# A helix and a strand against SecB

A methionine sits midway along a β-strand of the protein-export chaperone SecB, flanked by acidic residues. That strand, a neighbouring loop and nearby helices formed the site for a 66-residue minibinder.

Target sequence: MADEQQPAFAAQRIYLKDVSYEAPNAPGIFLQEWEPEVNVEMDNSVTELDENGVYDVQLKITVTAKTGDHVAYIAEVVQGGIFLVTGFEEKDRLRLTGAVCPDTLYPYAREALSNLMTKGSFPPFLLTPVNFDYIYNKRLEDSEKTEAEPAASE

Starting binder: SVEQAYLDWLEDVAEAQVAYFKKQFGEDDIEIEYEISAEFDGEDPDDYAGGSYYASLIIKVTRKKQ

Co-folded model of the target and the binder:
């Protein structure tokens, strides 16, 4: 009960806010040779829900595929999450809500989009999972800031 | 800043996704380019009681003509 406030970061709820799919030129588009141009657009929004460090973060991903200058499909997912982000310095809180939260939502949005493309009977271009090895490599880049220390300076 | 953290995240996503497409479809069979942009809704996201900003990653994948 009398614990000091400590940093806490947790996903309290992960929810799917919106899903849409349209293939406006089906079925004729299936007769065309598949030479896809794929556009993937990702948008993040962060909204503070209360003064207790509860945030709503929404990751919207829109995939538009075209072949032969015709739209094959438009698929959109708005993946939401409610996160507790409390006890952090402002710089860390901003990184958590601006990068880590959407990174947490991304696998869910990816799964939903992949299912839509498959159900549309189009060859998918799958979004990759984000992995820890990539984040770790950025941390190695930060460690390259190690200054040259005098060797043998007693 | 929030802006730099989100741009860094989008760059990481773009690089990972490009590598994944190359592995999945064959590097010699496709061309990939991407573009990242960001705009903030308002003057300074640090001044919001709550806030939003807009950032976009666009990845284009086309097959090479053979």

The structures here were computer models, and every effect on binding was predicted from them rather than measured.

At the start, the binder's first helix laid W9 against SecB's L59, A99, P102 and D103, and V13 against that methionine, M42. The binder's second strand ran beside the target's. Each variant was compared with the parent sequence, the best design up to that point. Mutations always refer to the binder.

## The target's loop and strand

Y20→W was predicted to destabilize the complex. The tyrosine had rested on L126 and T128 in SecB's loop, whereas the tryptophan variant could not be placed reliably. The larger ring may have fitted that surface poorly.

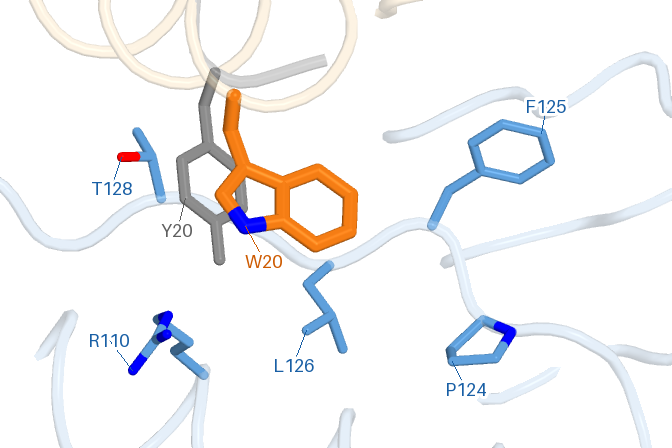
Y20→W overlaid on the parent pose near L126 and T128, with the old side chain gray, the new one orange and target residues blue. Here and below, any dashes link polar atoms that lie close in one sampled model; the description keeps to bonds found in a majority of the models.

I58→L left predicted affinity about the same. Isoleucine had touched target N39 and made a backbone hydrogen bond with V40. Leucine kept no consistent contact, the binder shifted, and its W9 lost a hydrogen bond to target D103. These losses did not explain the even result, and the parent stayed.

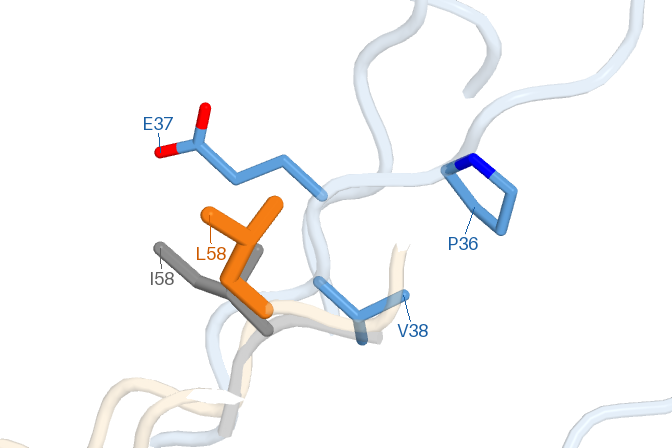
I58→L near target P36, E37 and V38, with the old binder overlaid on the new pose.

With V61→Y, predicted affinity was lower. Valine had only grazed SecB's P36, E37 and V38, and tyrosine left the binding pose uncertain. Perhaps this end of the strand had little room for a ring.

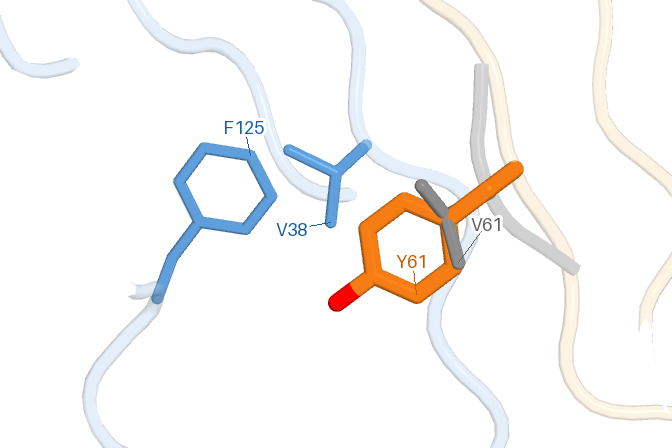
V61→Y beside target V38 and F125.

Q17→T with F21→W was predicted to be harmless, but no improvement. Glutamine had hydrogen-bonded to target Y106 and the backbone of L126 and T128, while phenylalanine lay against F125 and L126. In a different pose, threonine kept the L126 bond, and tryptophan met P36 and bonded to the P124 backbone. New contacts apparently offset old ones, and neither mutation was kept.

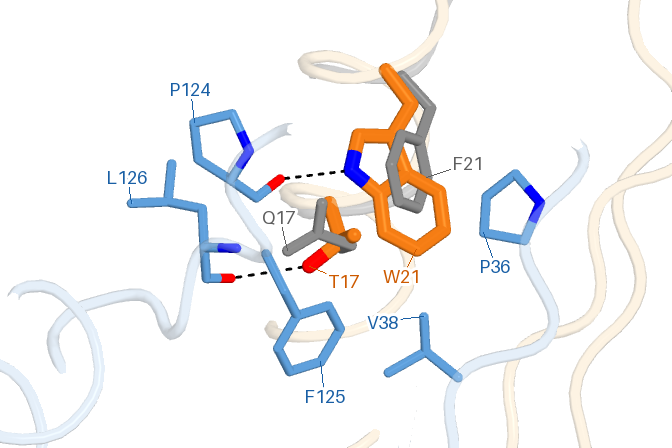
Q17→T and F21→W near target P36, P124, F125 and L126, with the old binder overlaid on the new pose.

## The middle of the helix and its neighbouring strand

A16→L was predicted to stabilize the complex. Alanine had hardly reached target T128, but leucine extended to V130 and I135, plausibly burying more nonpolar surface. Binder Y53 also gained backbone pairing with target V46, although W9 lost its bond to D103. This variant became the parent sequence.

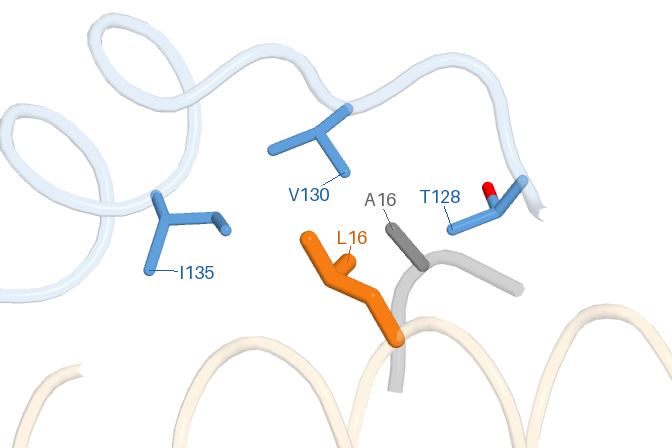
A16→L among target T128, V130 and I135.

A55→G was predicted to be very harmful. Alanine's backbone had paired with target N44, while glycine's paired with V40 in a different pose. Glycine is flexible and favors strands poorly, so it may have let the pairing slip.

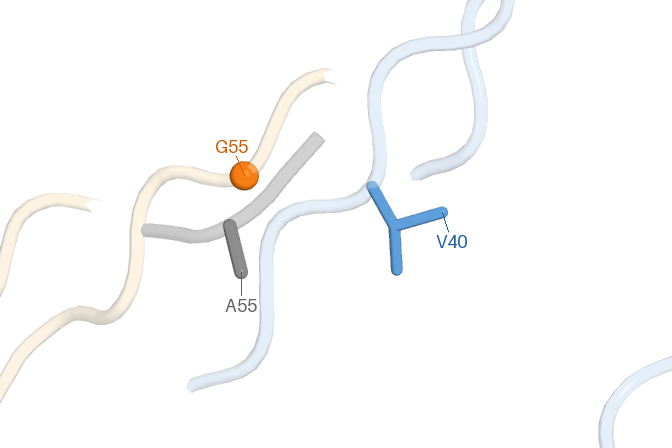
A55→G near target V40, with the old binder overlaid on the new pose.

Predicted affinity fell sharply with Y20→D. The tyrosine had covered SecB's L126, L127 and T128, and the aspartate variant found no dependable arrangement. A short, charged side chain was probably a poor cover for those leucines.

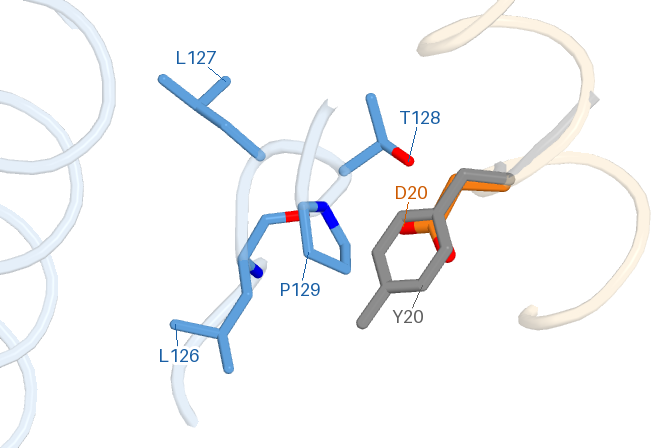
Y20→D overlaid on the parent pose beside target L126, L127, T128 and P129.

L16→Q with F25→Y was predicted to destabilize the complex severely. Leucine had contacted target V130 and I135, phenylalanine had contacted P36, and now the pose was unresolved. Both mutations added polar groups at nonpolar contacts, so either could have been responsible.

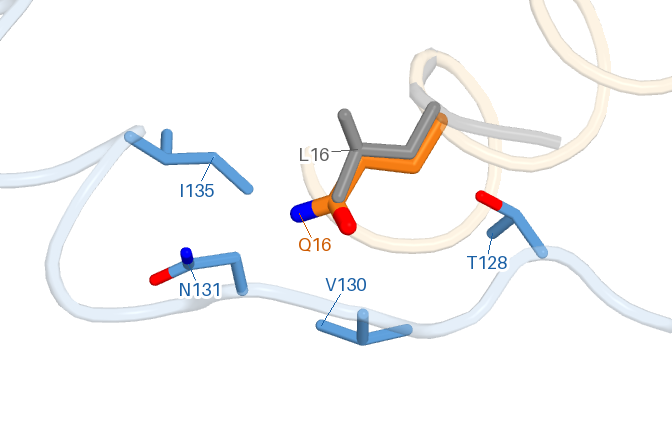
L16→Q overlaid on the parent pose near target T128, V130, N131 and I135.

Q17→L gave lower predicted affinity. Glutamine had lain along target L127 and T128, hydrogen-bonding to the T128 backbone. Leucine merely brushed M42, Y106 and L126, and binder L16 lost contact with target I135. Exposed backbone needs polar partners, which may explain why leucine was a poor substitute.

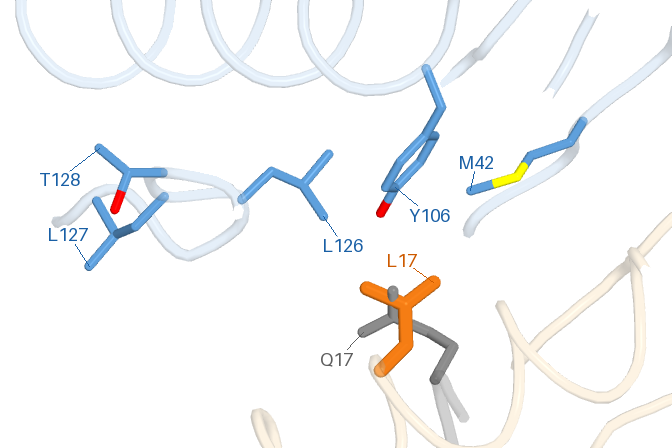
Q17→L among target M42, Y106, L126, L127 and T128.

F25→Y with A55→I was predicted to be strongly harmful. In the parent, F25 met target P36 and A55 paired with N44, but the variant had no trustworthy placement. The added hydroxyl or the bulkier isoleucine might have interfered; neither was tested alone.

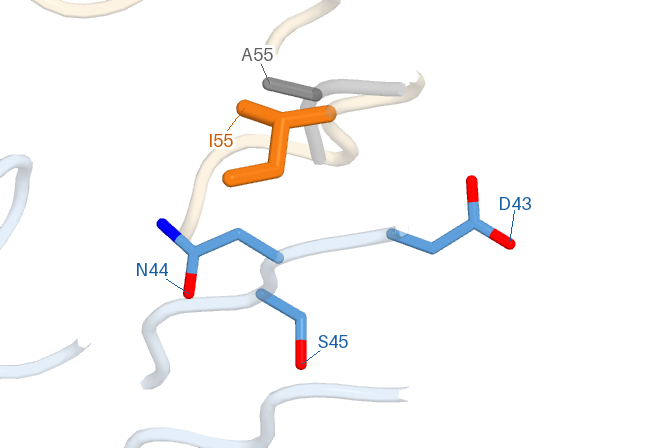
A55→I overlaid on the parent pose beside target D43, N44 and S45.

## The binder's loop and the strand's ends

G50→D was predicted to be roughly neutral and was not retained. This loop glycine had only skimmed target E48, and aspartate made no lasting contact. The position seemed peripheral, although binder L16 again lost touch with target I135.

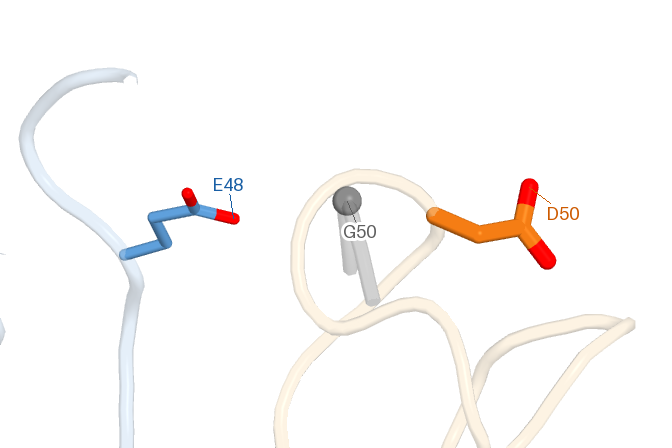
G50→D near target E48.

For S52→W with V61→H, predicted affinity was much lower. Serine had hydrogen-bonded to target T47, and valine's backbone had paired with V38. With rings at both ends of the strand, the model could not settle on a pose. Crowding was plausible, but could not be pinned on either mutation.

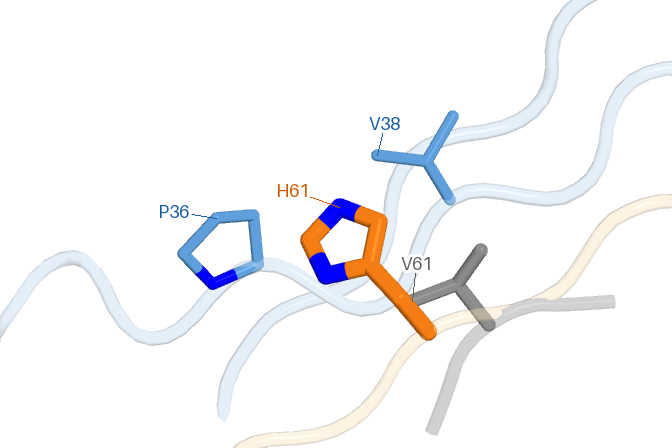
V61→H beside target P36 and V38.

## The helix face

V13→A with Q17→M was predicted to destabilize the complex greatly. Valine had leaned on target M42, and glutamine had bonded to the T128 backbone. The variant, whose placement was unclear, gave up both nonpolar bulk and a polar amide, and either loss could have mattered.

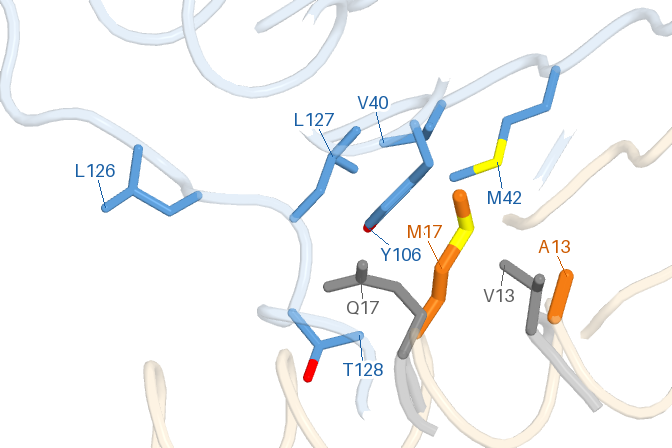
V13→A and Q17→M overlaid on the parent pose near target M42, Y106, L127 and T128.

A5→V was predicted to be helpful. Alanine had sat just at the edge of SecB's L94, G98 and A99, whereas valine nestled against L94 and G98, probably filling a small gap. Binder W9 regained its bond to target D103, and Y20 gained one to the F125 backbone. The mutation joined L16 in the parent sequence.

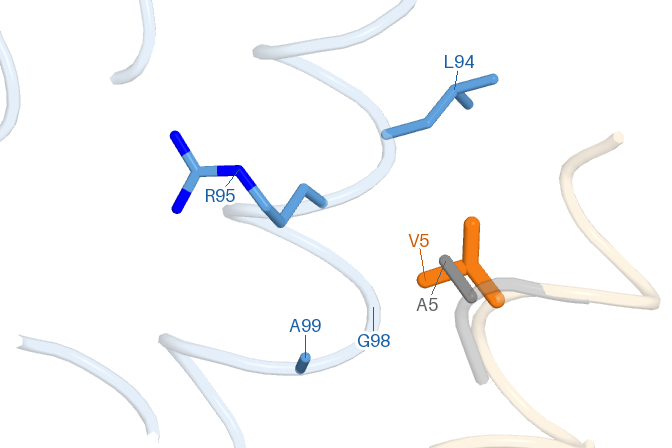
A5→V beside target L94, R95, G98 and A99.

D8→I with D12→L raised predicted affinity. D8 had lacked a regular partner, while D12 had formed a salt bridge with target R139. Now I8 lay against SecB's F132 and Y136, L12 against F132 and I135, and binder W9 also reached Y106 and F132. Covering this hydrophobic patch apparently outweighed the lost salt bridge. Both mutations were carried forward, their separate contributions unknown.

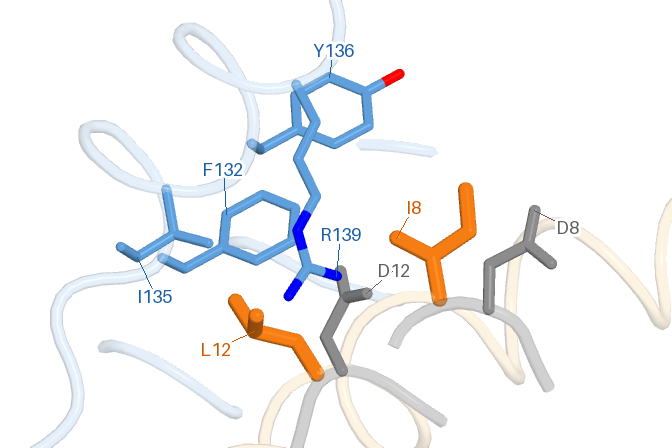
D8→I and D12→L facing target F132, I135, Y136 and R139.

## The polar side of the strand and the target's loop

S56→K made little difference to predicted affinity. Serine had hydrogen-bonded to target D43, and lysine formed salt bridges with E41 and D43. Charge pairs exposed to water often yield little net gain, which may have applied here. The parent kept serine.

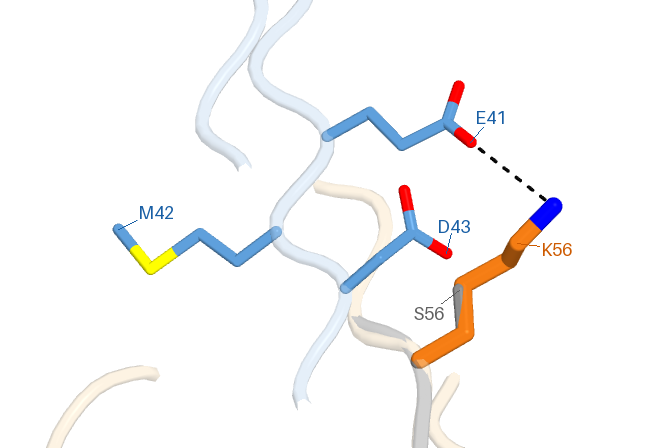
S56→K beside target E41, M42 and D43.

S52→V was predicted to be harmless, with no gain to carry forward. Serine's hydrogen bond to target T47 gave way to glancing contact with S45, V46 and T47, suggesting that the bond was dispensable.

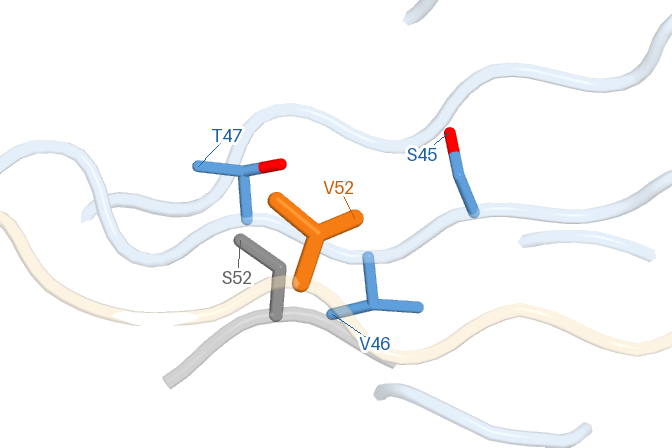
S52→V beside target S45, V46 and T47.

Y20→Q with D46→N was predicted to destabilize the complex. Tyrosine had spanned target L126, L127 and T128 and bonded to the F125 backbone, while glutamine retained only L126. Binder position 46 had no steady partner in either form. Losing the ring was thus the likelier cause, though it was not isolated.

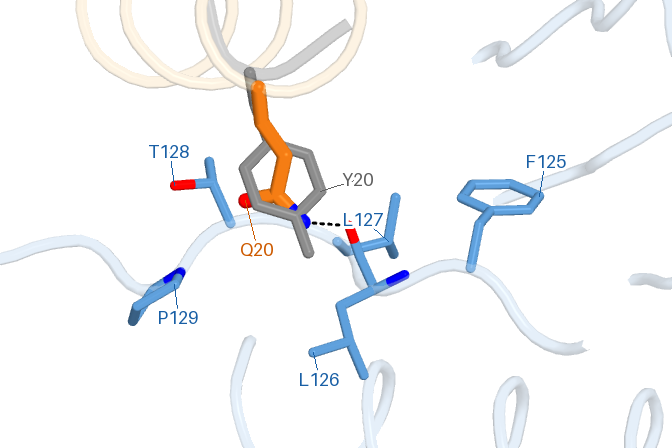
Y20→Q beside the target loop from F125 to P129.

## What SecB wants from a binder

The best design carried A5→V, D8→I, D12→L and A16→L. Its predicted affinity was far higher than that of the start, and its interface was modelled with confidence.

Final binder: SVEQVYLIWLELVAELQVAYFKKQFGEDDIEIEYEISAEFDGEDPDDYAGGSYYASLIIKVTRKKQ

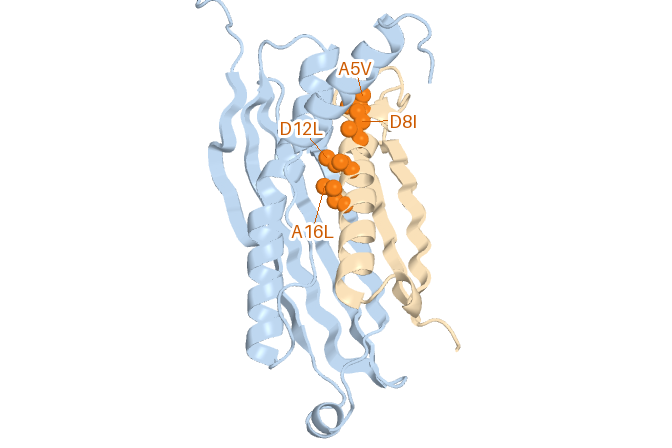
The final complex, with the target pale blue, the binder pale orange and the side chains that differ from the start as orange spheres.

The predictions favored a continuous hydrophobic face on the binder's helix: valine at 5 against target L94, isoleucine and leucine at 8 and 12 over the patch around F132, and leucine at 16 against V130. Binder W9, never mutated, lay against target helices at P102, D103, Y106 and F132, while V13 met M42 and V130.

At SecB's loop, the predictions favored a hydrogen-bonding side chain at binder position 17 and tyrosine at 20, with F21 and F25 adding nonpolar contact. The binder's strand paired with the target's from V38 to V46 through backbone hydrogen bonds, and an added positive charge at 56 brought no clear predicted benefit.

The changes to avoid, by these predictions, were glycine at binder position 55, a bulky ring at 61, a purely nonpolar side chain at 17, and trading Y20 for a larger ring or a short acid.